# Minibinder variants against a Flavobacteriaceae phage integrase SAM-like domain-containing protein

The target was a phage integrase SAM-like domain-containing protein from Flavobacteriaceae, possibly a single domain of it.

Target sequence: MEVNLAYYRKKDWRKFLEMIDDRDSMHDTWKEWHKSYLIAKRNLTSQGLVVNDFAVDLNELKKYCSNRGLKIDGKARSQFVSDIK

Starting binder: MSKEFIRSMRKYSALTDKAAAEGNMAMSQALLRELIKLYKAGTLEEQKIVKELTARLISKFFPKIDVAVTPDKNQ

Computed backbone of the complex, before any changes:
């Protein structure tokens, strides 16, 4: 069983927070988010899951949600990384 | 789909909600191991259902991480 984790680059973090529709649910800083990301990756890998890191292109994410009438929230972002490939 | 599978999924769904309400990471990890085992033994239909509960479990324990549970690159 494989999991895809959306990865957001540090340089994109400010633009990411300005773009999404669930800003209040996300960490204020990339550093806090990235720490949570690494904890999640370590836990899932220790369980024997294959963890795939997917670097999110913010322009592609925006187009993906716009084309489908979706808010850019956690559900849509997870759907985005499920549909890639 | 068997009655045993349906009963197991109802049980694991309830335990998922309990683990999340209590913040019980050890219980969450044990549930994840059981879901992986059930996935490996399941039919294609059952595997889809197990993936959905697995994604819900992971999202409850890592709410700020955007995650998809998918083997679907070949489907």
């Amino acid at each position: 069983m494989e999991v895809n984790l959306a990865y957001y680059r540090k340089k994109d973090w400010r633009k990411f927070l300005e773009m999404i529709d669930d800003r209040d649910s996300m960490h204020d800083t990339w550093k806090e988010w990235h720490k949570s990301y690494l904890i999640a990756k370590r836990n899932l890998t220790s369980q024997g899951l294959v963890v795939n890191d997917f670097a999110v292109d913010l322009n592609e994410l925006k187009k993906y949600c716009s084309n489908r009438g979706l808010k850019i929230d956690g559900k849509a972002r997870s759907q985005f990384v499920s549909d890639i490939k | 789909m068997s009655k045993e599978f349906i009963r197991s999924m109802r049980k694991y769904s309830a335990l998922t909600d309990k683990a999340a309400a209590e913040g019980n990471m050890a219980m969450s990890q044990a549930l994840l191991r059981e879901l992986i085992k059930l996935y490996k033994a399941g039919t294609l239909e059952e595997q889809k259902i197990v993936k959905e509960l697995t994604a819900r479990l992971i999202s409850k324990f890592f709410p700020k991480i955007d995650v998809a549970v998918t083997p679907d690159k070949n489907q």

All structures and effects on binding described here were computed by a predictive model, and none was measured.

## D66W

D66W, in a binder loop, gave a far poorer predicted binder than the starting design and was dropped. Asp66 had formed a salt bridge with target Arg77 and a hydrogen bond with Tyr8. Tryptophan kept the backbone bond to target Ala6 and lay against Gly74 and Arg77, but lost both polar side-chain interactions, which its bulk apparently could not replace.

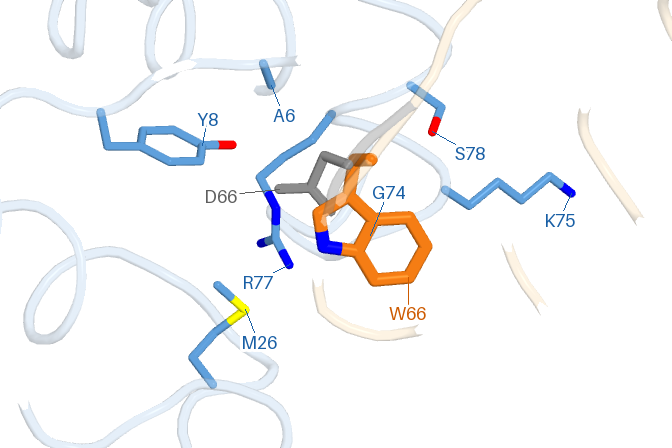
D66W, with the old side chain in gray, the new in orange, and target residues including Ala6, Tyr8 and Arg77 in blue. In every panel, a dashed line is a polar contact in that particular model; the text follows the consensus of the predictions, so the two can differ.

## Q29N

The modelled interaction got stronger with Q29N, in the binder's second helix, and this variant became the running best. Gln29 had only grazed target Asn43 and Gln47. The shorter asparagine hydrogen-bonded to the first and rested against the second, suggesting a better-placed amide. Binder Arg33 also gained a hydrogen bond to target Gln47.

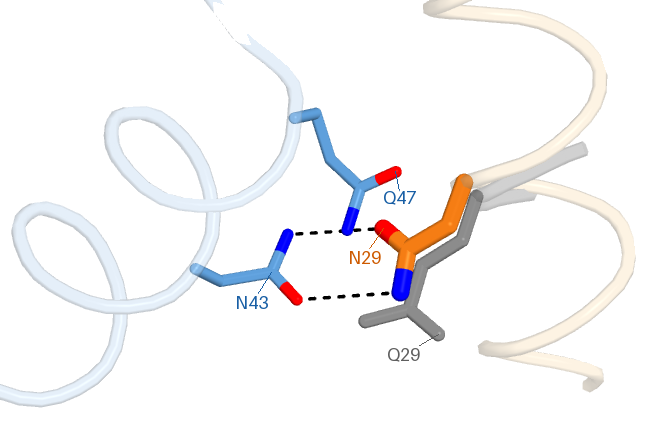
Q29N beside target Asn43 and Gln47.

## D66E

D66E left predicted binding about the same and was not adopted. Glutamate preserved the loop's bonds to target Ala6, Tyr8 and Arg77, adding contact with Gly74 and Ser78. Set beside the tryptophan result, this suggested that the carboxylate mattered more than side-chain length.

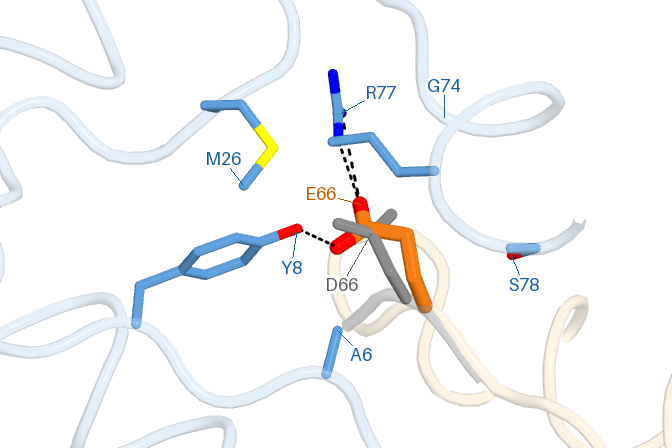
D66E near target Tyr8, Gly74, Arg77 and Ser78.

## A68L

With A68L, in the binder's strand, the modelled interaction hardly changed, so alanine stayed. Leucine kept the backbone bond to target Asn4 but exchanged contacts with Val81 and Ser82 for Asn4, Ala6 and Phe54. Further along, binder Thr70 lost its backbone bond to target Glu2, so gains and losses may have cancelled.

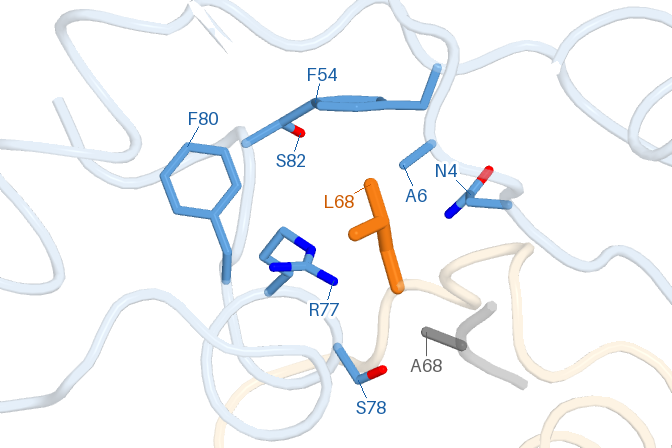
A68L among target Asn4, Ala6, Phe54 and Ser82.

## F61M

F61M, in the binder's third helix, made a better predicted binder and was carried forward. Phe61 had no consistent target contact, and methionine only brushed target Asn43, which explained little. The benefit may have been indirect: binder Asn29 gained a hydrogen bond to target Gln47 as binder Arg33 lost its own, and binder Leu32 met target Leu49.

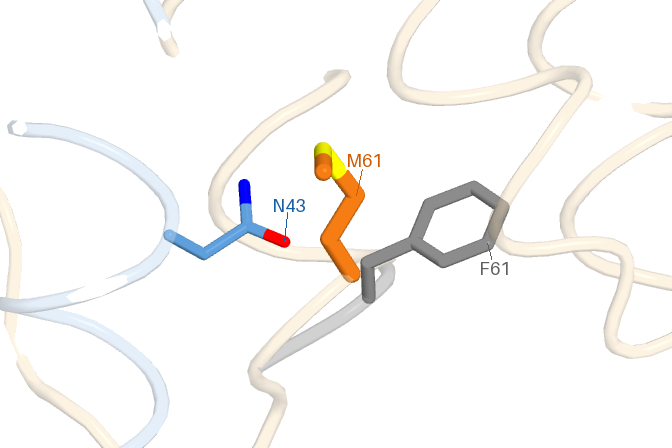
F61M next to target Asn43.

## F62V

The modelled interaction weakened with the loop mutation F62V, which was discarded. Binder Phe62 had spanned Ala40, Asn43 and Leu44 on a target helix, whereas valine reached only Ala40. The small branched side chain probably covered too little of this surface.

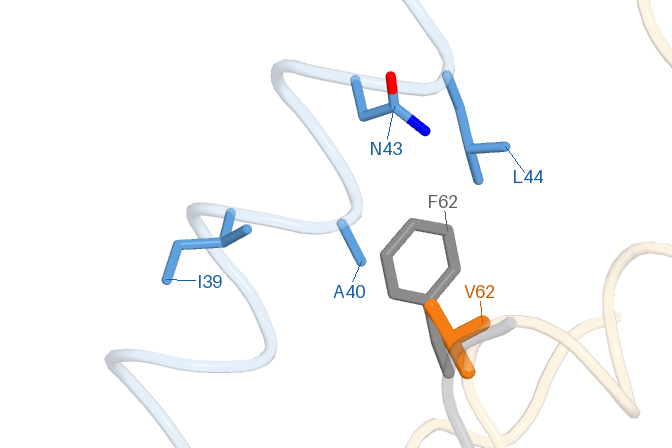
F62V facing target Ile39, Ala40, Asn43 and Leu44.

## Y39I and I65Q

Combining Y39I in the second helix with I65Q in the loop produced a much poorer predicted binder, and neither was kept. Binder residue 39 still touched target Met1. Ile65 had nestled against target Trp33, Ser36 and Tyr37; glutamine hydrogen-bonded to Ser36 and stayed on Tyr37 but lost Trp33. Placing an amide on this aromatic patch was a plausible cost, though neither mutation was tested alone.

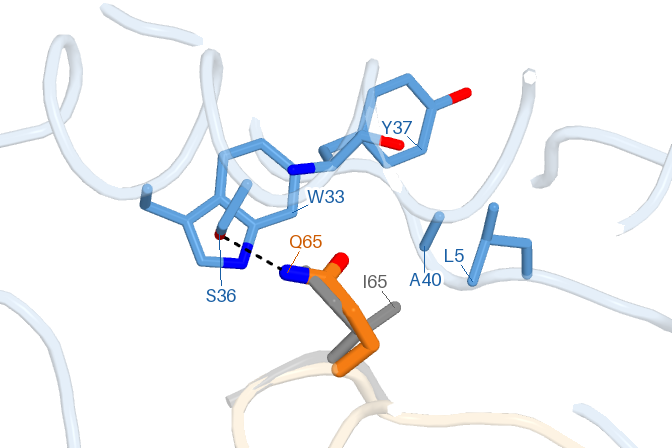
I65Q with target Leu5, Trp33, Ser36, Tyr37 and Ala40.

## D72N

D72N, in the binder's tail, made no appreciable difference to predicted binding and was set aside. Asp72 had hydrogen-bonded to the backbone of target Met1 and Glu2 while sitting near Glu2's negative charge. Asparagine made no lasting contact, so relief from repulsion may have offset the lost bonds.

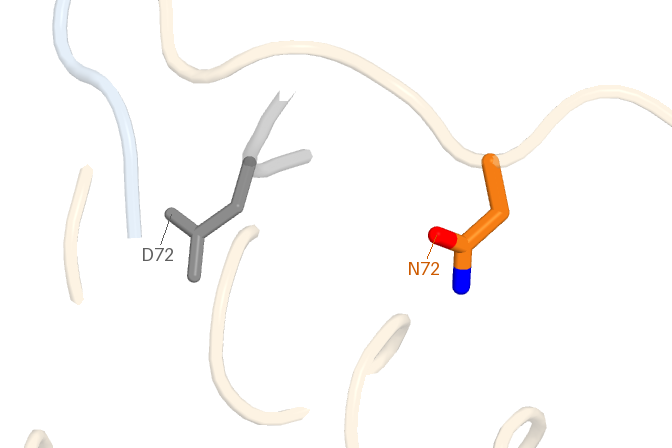
D72N, with the old binder laid onto the new pose and no target residue near enough to draw.

## R33K and M61L

Together, the helix mutations R33K and M61L made the modelled interaction far weaker, and the running best stood. Binder Arg33 had lain against target Gln47, which lysine scarcely reached. Binder Leu61, like methionine, only skimmed target Asn43. These small differences did not explain so large a loss or show which mutation caused it.

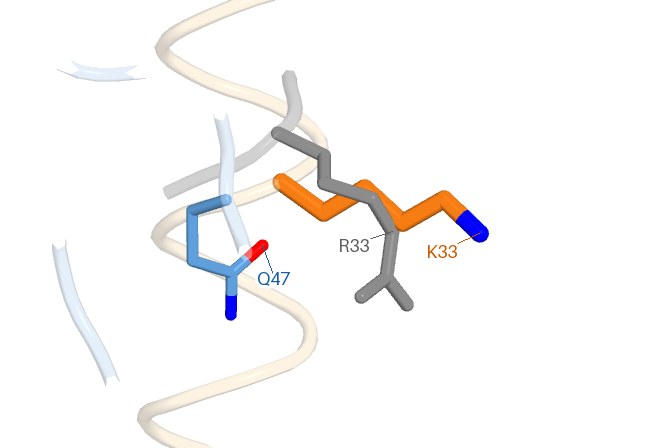
R33K beside target Gln47.

## K73R

The K73R variant was about as good a predicted binder as the running best and was not retained. Arginine kept lysine's contact with target Glu2 and added a salt bridge to it. An ion pair so near the binder's end may have been too exposed or mobile to contribute much.

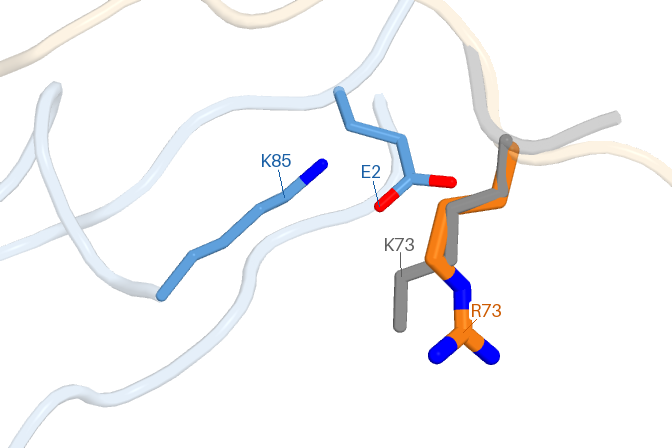
K73R near target Glu2 and Lys85.

## K64T and K73T

The modelled interaction held steady with K64T and K73T, and both lysines stayed. Binder Thr64 kept the backbone bond to target Trp33 and swapped a hydrogen bond to the Ser25 backbone for one to His27. Binder Thr73 lost contact with target Glu2. Neither positive charge appeared essential, although opposing effects could not be excluded.

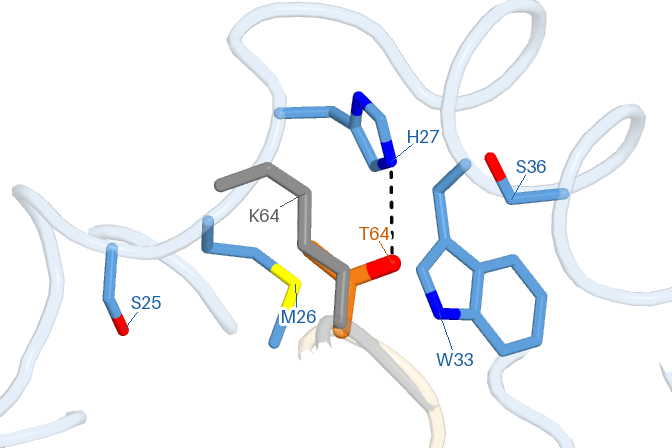
K64T among target Ser25, Met26, His27 and Trp33.

## Y39L and D72R

A poorer predicted binder came from pairing Y39L with D72R, and both were dropped. Binder Leu39 still touched target Met1, but Arg72 lost aspartate's backbone bonds to target Met1 and Glu2. Since D72N had lost those bonds without penalty, removing Tyr39 was a possible cause, but so was introducing the long, positive arginine.

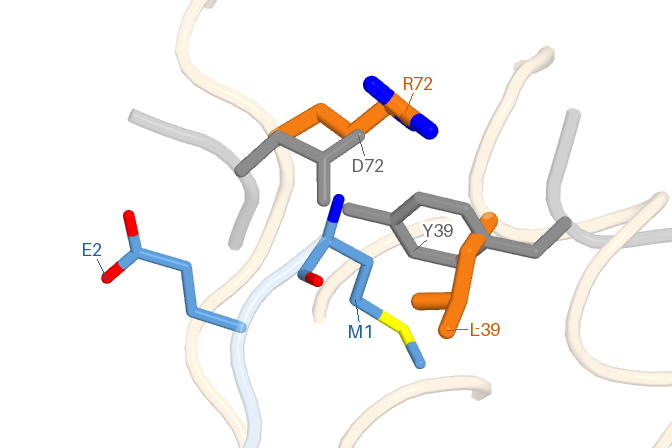
D72R and Y39L around target Met1 and Glu2.

## A68Q

A68Q weakened the modelled interaction and was rejected. The binder strand kept its backbone bond to target Asn4, while the side chain left target Val81 and lay on Ser78 and Ser82. Leucine had been tolerated here, so polarity seemed a likelier problem than size.

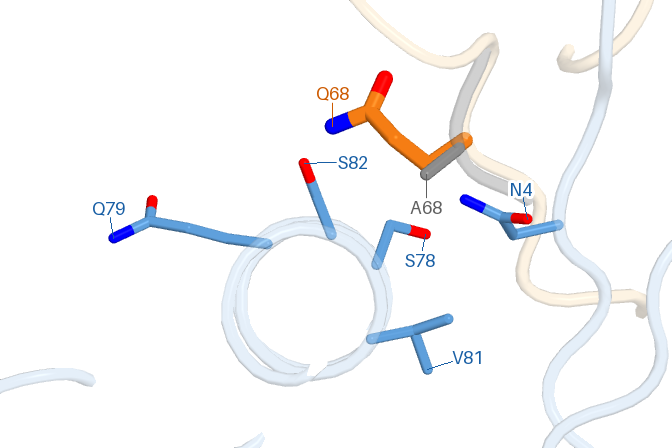
A68Q near target Asn4, Ser78, Val81 and Ser82.

## T70L

Predicted binding was essentially unchanged by the strand mutation T70L, which was not taken forward. Leucine kept the backbone pairing with target Glu2 and touched Glu2, Asn4 and Ser82, but gave up threonine's side-chain hydrogen bond. The extra packing may simply have compensated.

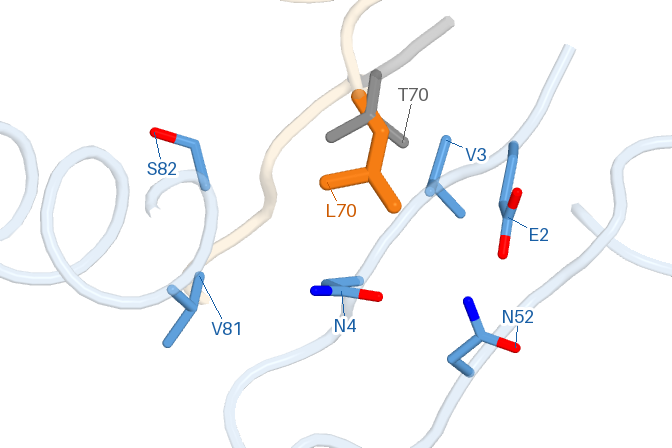
T70L alongside target Glu2, Asn4 and Ser82.

## N29T

N29T yielded a poorer predicted binder, so asparagine remained. Binder Asn29 had hydrogen-bonded to both target Asn43 and Gln47, while threonine made only glancing contact with them. As glutamine had also done less well, asparagine's reach and geometry seemed to suit this pair of amides.

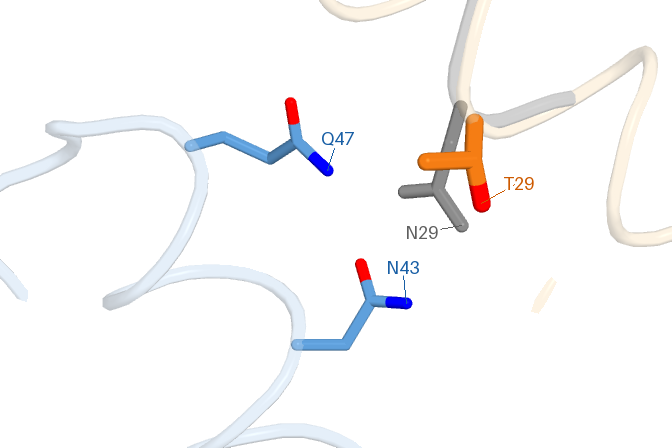
N29T opposite target Asn43 and Gln47.

## K64M

K64M neither strengthened nor weakened the modelled interaction noticeably, and was not kept. Methionine lost the hydrogen bond to the backbone of target Ser25 but lay along Ser25, Met26 and His27. The backbone bond to target Trp33 persisted, as with threonine, which may explain this loop position's tolerance.

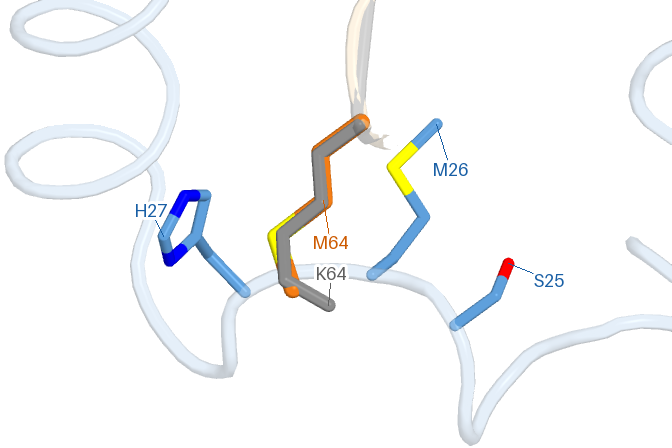
K64M along target Ser25, Met26 and His27.

## F62Y

F62Y gave a comparable predicted binder, leaving the running best in place. Tyrosine stayed on target Ala40 and hydrogen-bonded to Asn43, though it lost Leu44. Given the valine result, a large ring reaching both Ala40 and Asn43 appeared to be the useful feature.

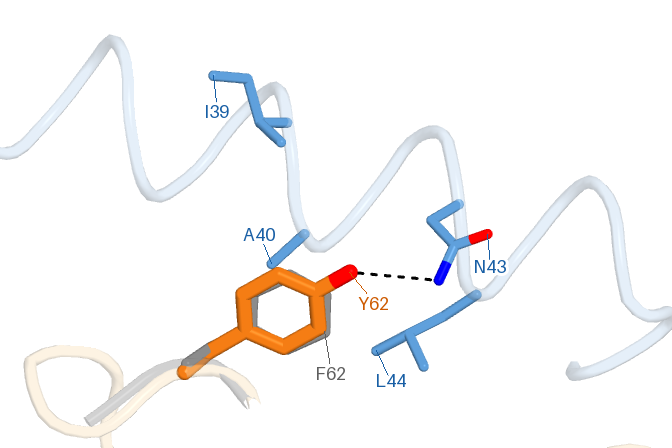
F62Y facing target Ala40, Asn43 and Leu44.

## L31V and K51I

With L31V in the second helix and K51I in the third, the modelled interaction grew stronger, and both were kept. Binder residue 31 had no stable target contact in either form. Lys51 had hardly reached target Met1, whereas Ile51 settled against it, joined by binder Ile36. Binder Arg33 also regained its hydrogen bond to target Gln47. A more hydrophobic surround for Met1 was a reasonable explanation, but the two mutations were not separated.

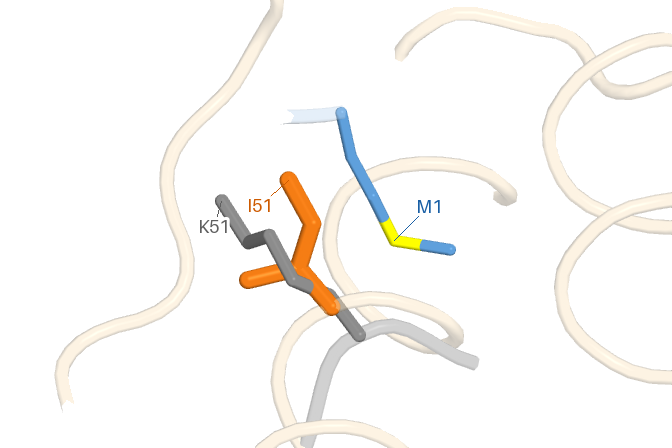
K51I beside target Met1.

## Q29N, L31V, K51I and F61M combined

The overall best design carried these four mutations. It was a far better predicted binder than the start, and its interface was modelled with confidence.

Final binder: MSKEFIRSMRKYSALTDKAAAEGNMAMSNAVLRELIKLYKAGTLEEQKIVIELTARLISKMFPKIDVAVTPDKNQ

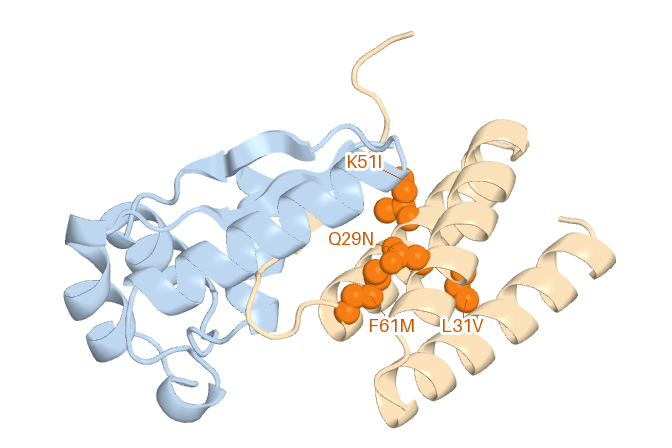
The whole final complex, with the target pale blue, the binder pale orange, and the Q29N, L31V, K51I and F61M side chains as orange spheres.

## What the predictions favored

The predictions favored a binder whose residues 66, 68 and 70 paired by backbone bonds with target Ala6, Asn4 and Glu2. The clearest side-chain preferences were a carboxylate at binder position 66 for target Tyr8 and Arg77, an aromatic ring at 62 over target Ala40 and Asn43, and asparagine at 29 for target Asn43 and Gln47. Methionine was preferred to phenylalanine at 61, for unclear reasons.

Paired mutations gave less certain support for binder Ile65 on target Trp33 and Tyr37, binder Arg33 at target Gln47, and binder Tyr39 and Ile51 around target Met1. Binder positions 64, 70 and 73 accepted the substitutions tried, without gain.

The predictions argued against binder Trp66, Val62, Thr29 and Gln68, and against the pairs Y39I with I65Q, R33K with M61L, and Y39L with D72R.